# Interface mutations in a minibinder against a Streptococcus polymorphic toxin type 50 domain-containing protein

Target sequence: MRYNKSKDYAILKDAIYTQKKFNDGTWLDAVNPQKQARHMESTVKEGKSYFYDWVDTEQLYNQYKQTSAFRRNHGKNTYNYEQIDLPKGLDLGKDVYTGNSINAITIHYGKTGSHLIPTYAKKLERDEE

Starting binder sequence: QESPEYQENQRLFRQYQRQLIKALASSGSGASAILDSLSPEAQEALVEFMRFFRAMSSGGRSSRESRRLLEKNEPRFQRLLVLLREAFAEQQ

The two are predicted to dock like this:
Amino acid sequence: MRYNKSKDYAILKDAIYTQKKFNDGTWLDAVNPQKQARHMESTVKEGKSYFYDWVDTEQLYNQYKQTSAFRRNHGKNTYNYEQIDLPKGLDLGKDVYTGNSINAITIHYGKTGSHLIPTYAKKLERDEE
Amino acid sequence: QESPEYQENQRLFRQYQRQLIKALASSGSGASAILDSLSPEAQEALVEFMRFFRAMSSGGRSSRESRRLLEKNEPRFQRLLVLLREAFAEQQ
Repeated sequence: MRYNKSKDYAILKDAIYTQKKFNDGTWLDAVNPQKQARHMESTVKEGKSYFYDWVDTEQLYNQYKQTSAFRRNHGKNTYNYEQIDLPKGLDLGKDVYTGNSINAITIHYGKTGSHLIPTYAKKLERDEE
Repeated sequence: QESPEYQENQRLFRQYQRQLIKALASSGSGASAILDSLSPEAQEALVEFMRFFRAMSSGGRSSRESRRLLEKNEPRFQRLLVLLREAFAEQQ
């Protein structure tokens, strides 16, 4: 049996960090509807990725928040973007850059609420054999 | 399309996860300090919990398997919550 203990630990550290930000009021634990509209099918700007309008983003937020690690890929202080892989076969929106259904979501936490960003992670294209 | 049984299993598992995270976040210390202060037994239990959580999240096609994993591990989750409550009482 082999598993990556350090990845599990990182996920838990990030979830605790997020919860402390909710507890002290730095982040509002709710979806910000104005920001979320920028990523919904009917209100997104032309040429950008989106969630289908029928997707309940508040339910999605509550289901997936604090279940994964923060994204670590461009800023050294980017501790407010959580990227979560979606289960295979779950079609919640379109990635316009690839033309494929999205395979992940990114939650952007903030003081006036969070919003979910439709995400396509290339690493998820392979089946993780 | 997720079945109603799978959705209910995910809801119950999320309830345990939220209780754990809230318990860990209730101290004034940073996340690393909290985790490093736990006994080796509590640390191993946390790692096992997170591993099972990811397995349940990524294996969402089988409601039967999700239910079995939740039922098999519920005593570990309850014991983990007890360990965390004790650890927080000692930090007071």

All structures and binding outcomes here were predictions, with no experimental measurements behind them.

## The target helix around Ile16 and Lys20

The binder mutation Gly30Asp left predicted affinity essentially unchanged, and the starting sequence remained the working design. The loop glycine had made no lasting contact with the target, and aspartate only grazed target Lys20, forming no salt bridge despite its opposite charge.

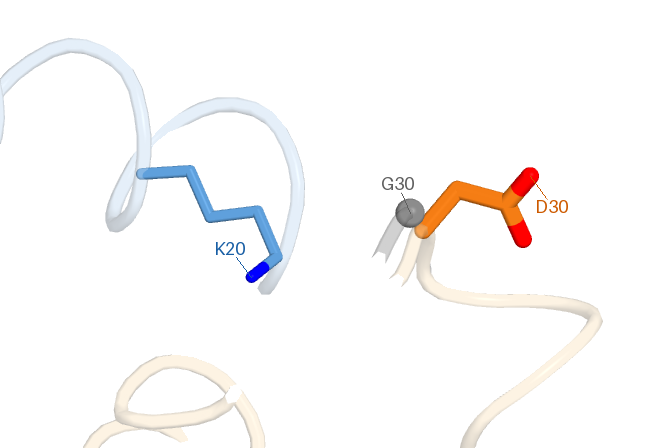
Gly30Asp beside target Lys20, with the old side chain in gray, the new one in orange and target residues in blue. Only one of the repeated predictions is pictured each time, with dashes for its possible hydrogen bonds; only those that persist from model to model count as bonds in the text.

Leu24Ile, in the binder's first helix, lowered predicted affinity. Leucine had rested against target Leu12 and Ile16, whereas isoleucine reached only Ile16. Branching closer to the backbone probably suited this hydrophobic patch less well, and a new contact between binder Glu2 and target Leu90 did not compensate.

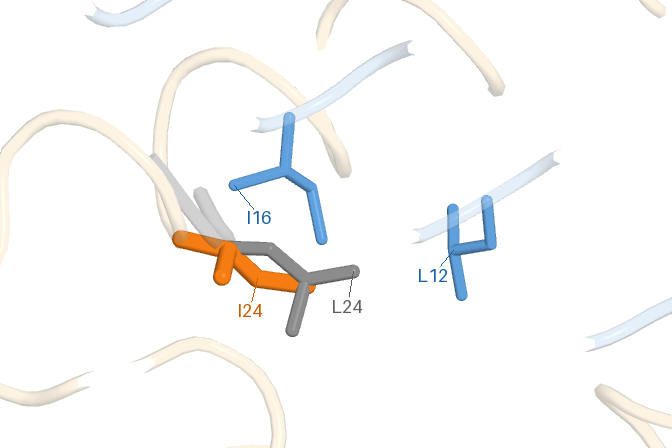
Leu24Ile with target Leu12 and Ile16.

The double mutant Ala25Trp/Glu44Gln was predicted to bind far worse. In the first helix, Ala25 had lain against target Gln19 and hydrogen-bonded through its backbone to target Lys20; Glu44, in the third, had no stable partner. The mutant could not be placed reliably on the target. Crowding by the bulky tryptophan was a plausible cause, although that mutation was not tested alone.

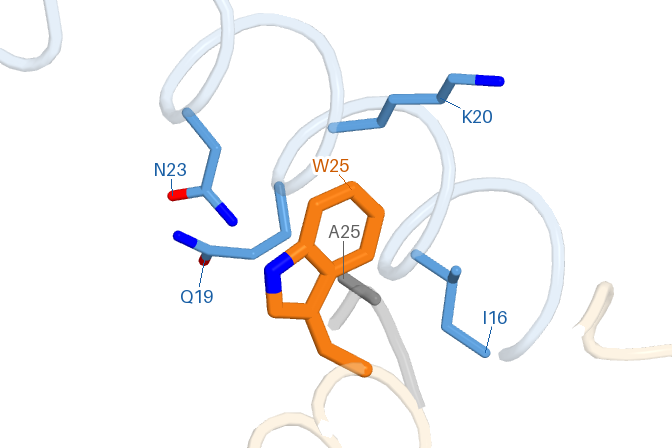
Ala25Trp with target Ile16, Gln19, Lys20 and Asn23.

Predicted affinity decreased with Ala31Arg, in the second helix. Alanine had nestled against target Lys13 and Ile16, while arginine instead formed a salt bridge with target Asp14 and touched Tyr17. Binder Ser27 lost its bond to target Lys20, and binder Leu35 parted from target Leu12, suggesting that the long side chain disturbed the surrounding fit.

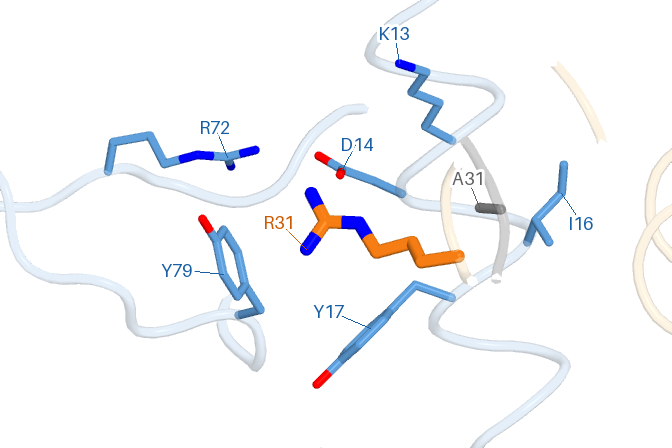
Ala31Arg with target residues including Lys13, Asp14, Ile16 and Tyr17.

Ile21Met, in the first helix, was predicted to diminish binding. Both side chains met target Ala15 and Gln19, but binder Arg14 and Lys22 lost their packing against target Thr67 and Gln19, respectively. Flexible methionine may have seated the helix less well, outweighing a new salt bridge from binder Arg51 to target Asp8.

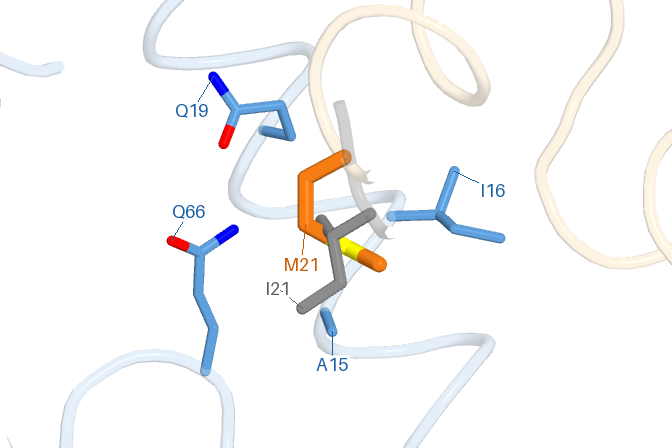
Ile21Met with target Ala15, Ile16, Gln19 and Gln66.

## The binder's loops and third helix

Glu44Gln combined with Arg61Gly was predicted to bind about as well as the working design and was not kept. Neither original residue had engaged the target steadily. Gln44 only brushed target Met1 and Tyr3, and loop residue Gly61 stayed unengaged. The tolerance of Gln44 here pointed to tryptophan as the likelier problem in Ala25Trp/Glu44Gln.

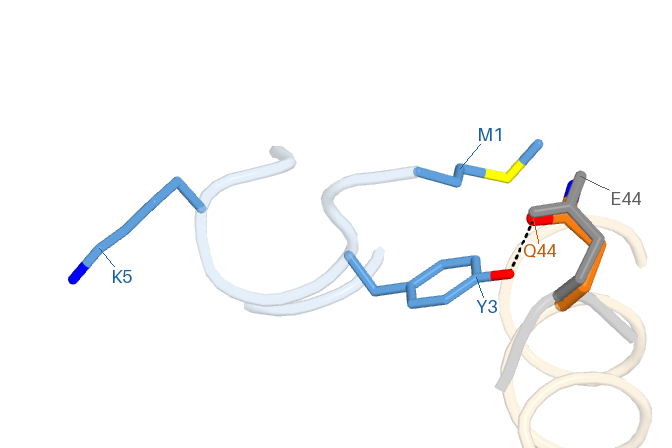
Glu44Gln with target Met1, Tyr3 and Lys5.

For the loop mutant Ser27Glu, predicted affinity was lower. The serine backbone had hydrogen-bonded to target Lys20; glutamate found no lasting partner, and binder Ala25 also lost its backbone bond to that lysine. Backbone geometry thus appeared to matter more here than a complementary charge.

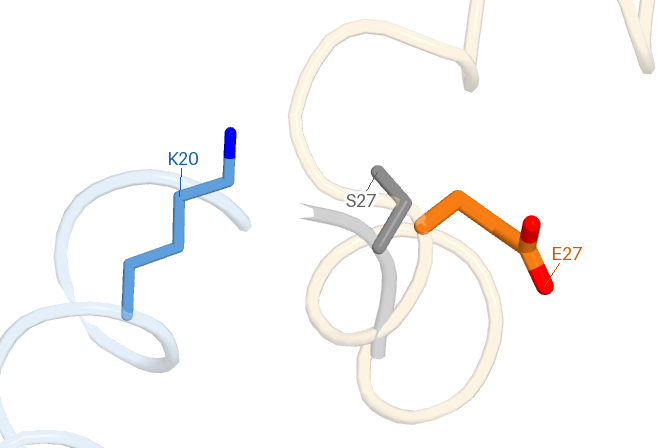
Ser27Glu with target Lys20.

Arg54His, in the third helix, made no appreciable difference to predicted affinity and was not adopted. Arginine had formed a salt bridge with target Asp8 and leaned on Ile11, and histidine did neither. These contacts apparently contributed little overall, as is common for salt bridges that compete with water.

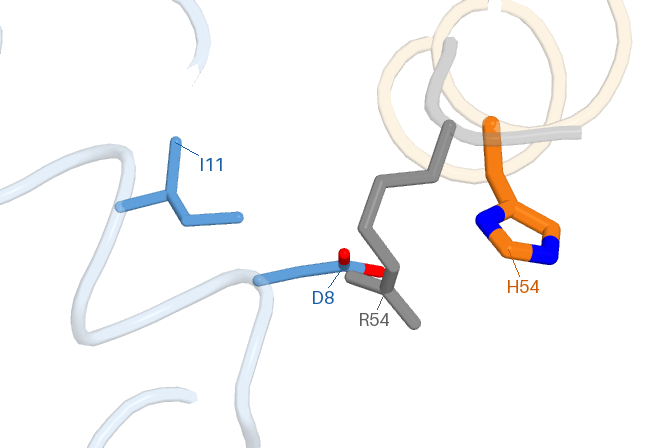
Arg54His with target Asp8 and Ile11.

## The binder's first and second helices

Gln17Arg increased predicted affinity, and this mutant became the working design. From the first helix, glutamine had hydrogen-bonded to the backbone of target Gln66. Arginine bonded to the backbones of target Gln63, Lys65 and Gln66 and lay against Thr67. Its guanidinium group probably suited the carbonyls exposed where a target helix gave way to a loop. The gain came even though binder Arg14 lost its bond to target Gln63, and binder Arg14 and Phe53 both left target Thr67.

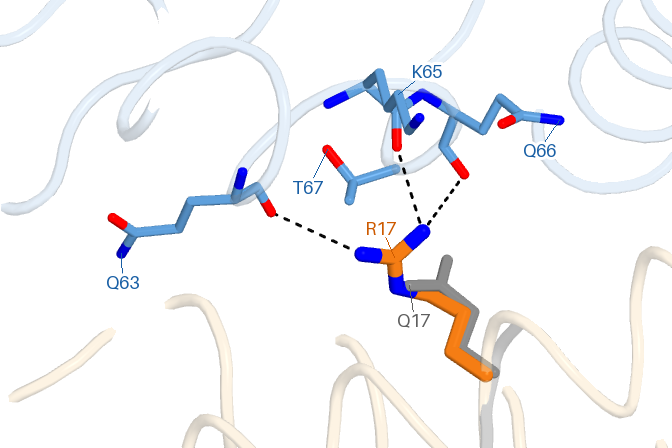
Gln17Arg with target Gln63, Lys65, Gln66 and Thr67.

Leu35Phe, in the second helix, was predicted to boost binding and was carried forward with Arg17. Leucine had contacted target Tyr9 and Leu12, whereas phenylalanine met target Tyr3, Asn4 and Tyr9. Binder Ile34 also settled against target Ile16, while binder Met50 left target Ile11. The broad ring may have covered this tyrosine-bearing surface more fully.

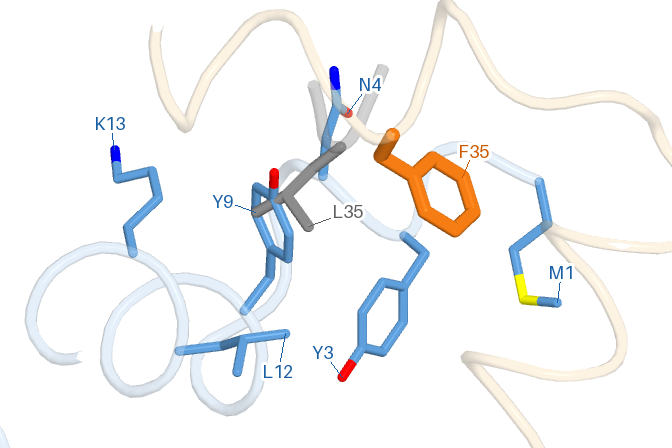
Leu35Phe with target Met1, Tyr3, Asn4, Tyr9, Leu12 and Lys13.

With Ile21Val, predicted affinity was far lower than that of the new working design. Valine still touched target Ala15 and Gln19, so the contacts did not explain the drop. Together with the methionine result, it suggested that the site favored both the size and the shape of isoleucine.

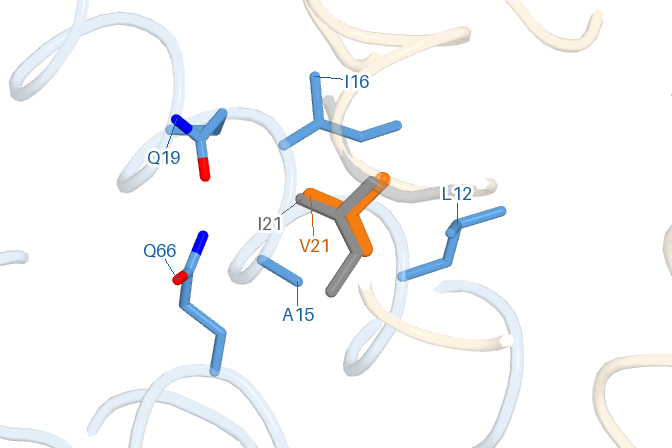
Ile21Val with target Leu12, Ala15, Ile16, Gln19 and Gln66.

The second-helix mutant Ile34Met was predicted to bind much worse. Isoleucine had sat against target Ile16, which methionine scarcely reached. Looser hydrophobic packing may have contributed, although this local change seemed small for so large an effect.

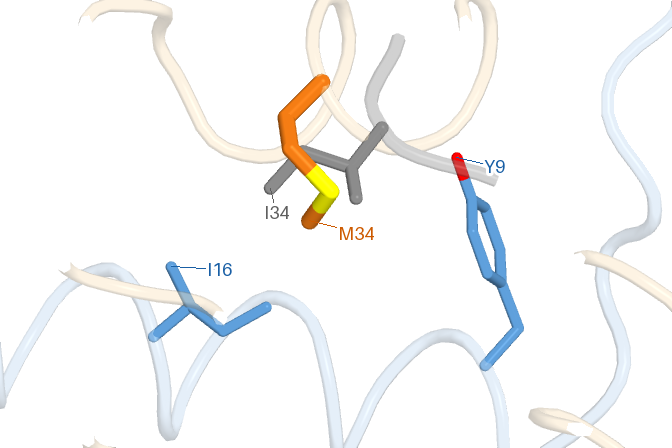
Ile34Met with target Tyr9 and Ile16.

Arg14Ala together with Asp36Ala sharply decreased predicted affinity. Arg14, in the first helix, had rested on target Gln63, and Asp36, in the second, had hydrogen-bonded to target Asn4; neither alanine held a contact. The binder shifted, and its Ala31 and Ile34 came away from target Ile16, although its Ser32 gained a bond to target Tyr9. Either original side chain might have helped to position the binder, but their effects could not be separated.

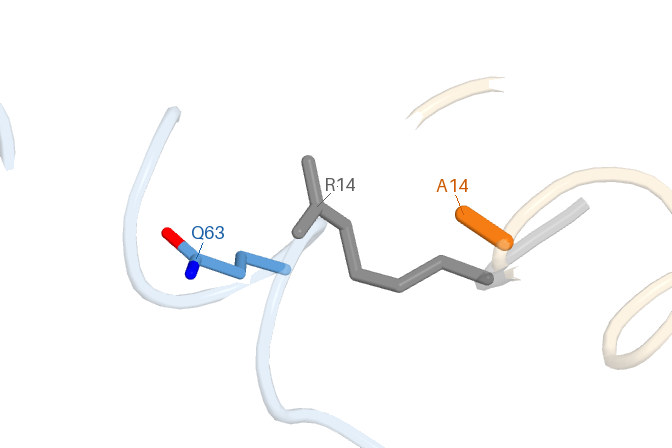
Arg14Ala with target Gln63.

Predicted affinity was much lower for Leu24Phe/Phe53Met. Phe24 kept leucine's contact with target Ile16 but not with Leu12, and Met53, replacing an unengaged third-helix residue, only skimmed target Thr67. The binder moved, breaking the backbone bonds from its Ala25 and Ser27 to target Lys20. The loss of target Leu12 echoed Leu24Ile, though a contribution from Phe53Met could not be excluded.

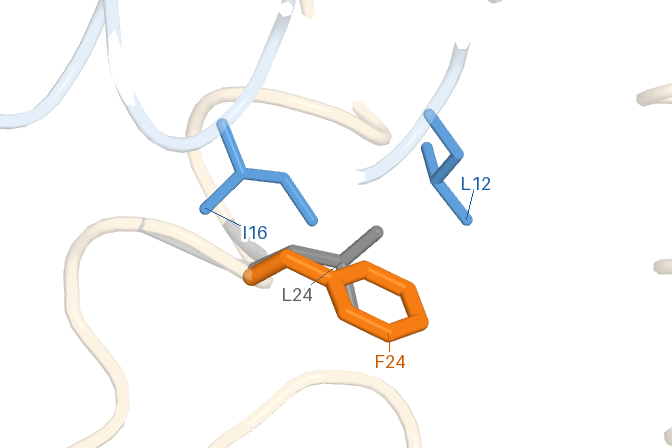
Leu24Phe with target Leu12 and Ile16.

## The target's amino terminus and the periphery

The Gly28Lys/Val47Asp mutant was predicted to bind better, and both mutations joined the working design. In the third helix, Val47 had packed against target Tyr3; aspartate hydrogen-bonded to that residue and lay against target Lys5, whose positive charge may have favored it. Lys28, replacing an unengaged loop glycine, made only glancing contact with target Lys20. Binder Phe35 gained target Leu12, Lys13 and Ile16, while binder Ile34 and Leu46 left target Ile16 and Leu12, respectively. Neither mutation was tested alone, so the gain belonged to the pair.

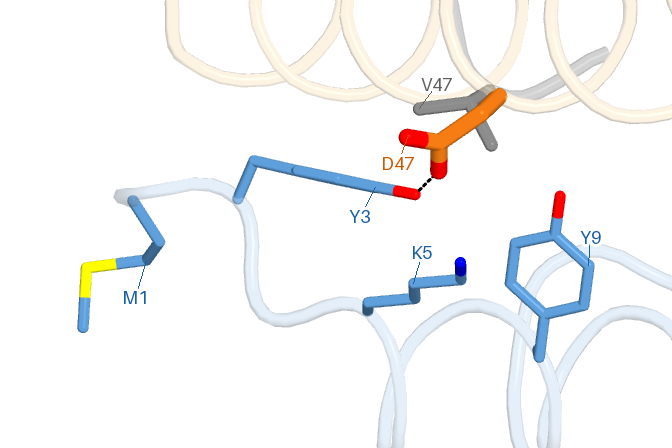
Val47Asp with target Met1, Tyr3, Lys5 and Tyr9.

Predicted affinity stayed about level with Gln43Arg, which was not retained. This third-helix glutamine had lightly touched target Tyr9, whereas arginine lay near the similarly charged target Lys5. Binder Met50 lost target Tyr3 and binder Arg54 lost target Met1. The contacts did not reveal why these changes carried no evident cost.

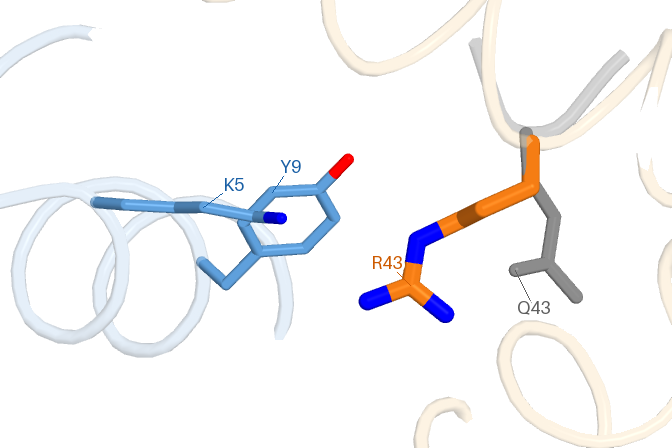
Gln43Arg with target Lys5 and Tyr9.

Gln10Met with Glu74Ala, in the first and fourth helices, was predicted to diminish binding. Neither position engaged the target before or after mutation, yet the binder shifted, gaining contacts with target Met1 and Tyr3. Its Arg14 left target Gln63, and its Ala25 and Ser27 lost their bonds to target Lys20. The effect was presumably indirect and could not be assigned to either mutation.

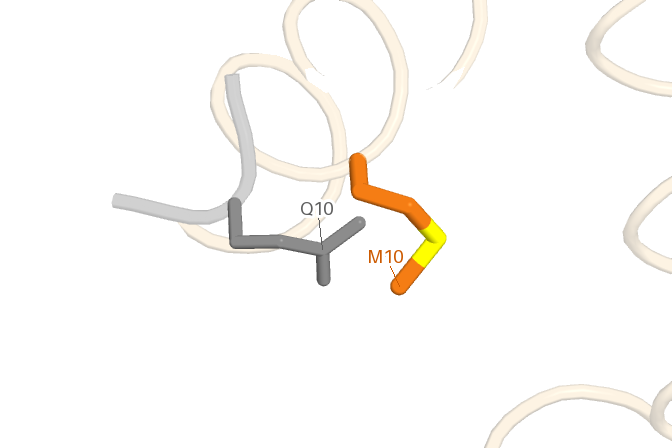
Gln10Met, with no target residue near enough to be drawn.

Met50Tyr, in the third helix, lowered predicted affinity and was not kept. Methionine had fitted among target Tyr3, Asp8, Tyr9 and Leu12, of which tyrosine retained only Asp8 and Leu12. Binder Arg54 also lost target Met1 and Arg2. A rigid ring probably followed this surface less closely than a flexible chain.

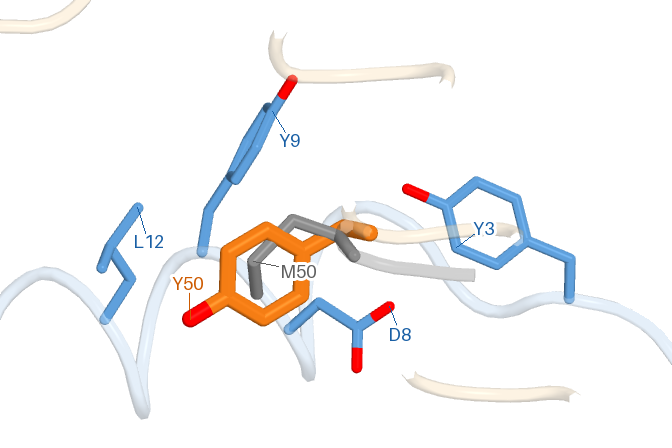
Met50Tyr with target Tyr3, Asp8, Tyr9 and Leu12.

## The whole interface

The best design carried Gln17Arg, Gly28Lys, Leu35Phe and Val47Asp. Its predicted affinity was far higher than that of the starting binder, and its interface was modelled with confidence.

Final binder sequence: QESPEYQENQRLFRQYRRQLIKALASSKSGASAIFDSLSPEAQEALDEFMRFFRAMSSGGRSSRESRRLLEKNEPRFQRLLVLLREAFAEQQ

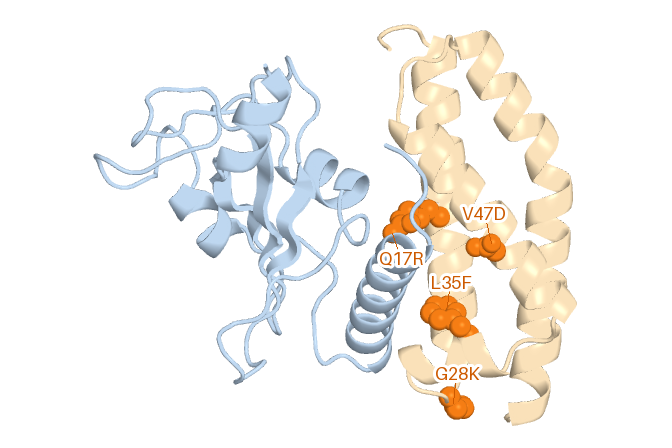
The final complex, with the target in pale blue, the binder in pale orange and side chains that differ from the start as orange spheres.

The predictions favored closely fitted hydrophobic side chains along the target helix from Tyr9 to Gln19. On the binder, these were isoleucine at 21, leucine at 24, a small alanine at 31, an aromatic phenylalanine at 35 and a flexible methionine at 50, with isoleucine preferred to methionine at 34.

Around this core, they favored binder Arg17 against the target backbone near Gln66, and a binder backbone at Ala25, Ser27 and Ser29 placed to hydrogen-bond with target Lys20. Binder Asp47, beside target Tyr3 and Lys5, was favored in combination with binder Lys28.

The predictions argued against even conservative replacements at binder positions 21 and 24, arginine at 31, glutamate at 27, tyrosine at 50, joint truncation of Arg14 and Asp36, and probably bulk at 25. Every mutant seen to lose backbone bonds to target Lys20 was predicted to bind worse, whereas gaining a salt bridge was not enough to raise predicted affinity.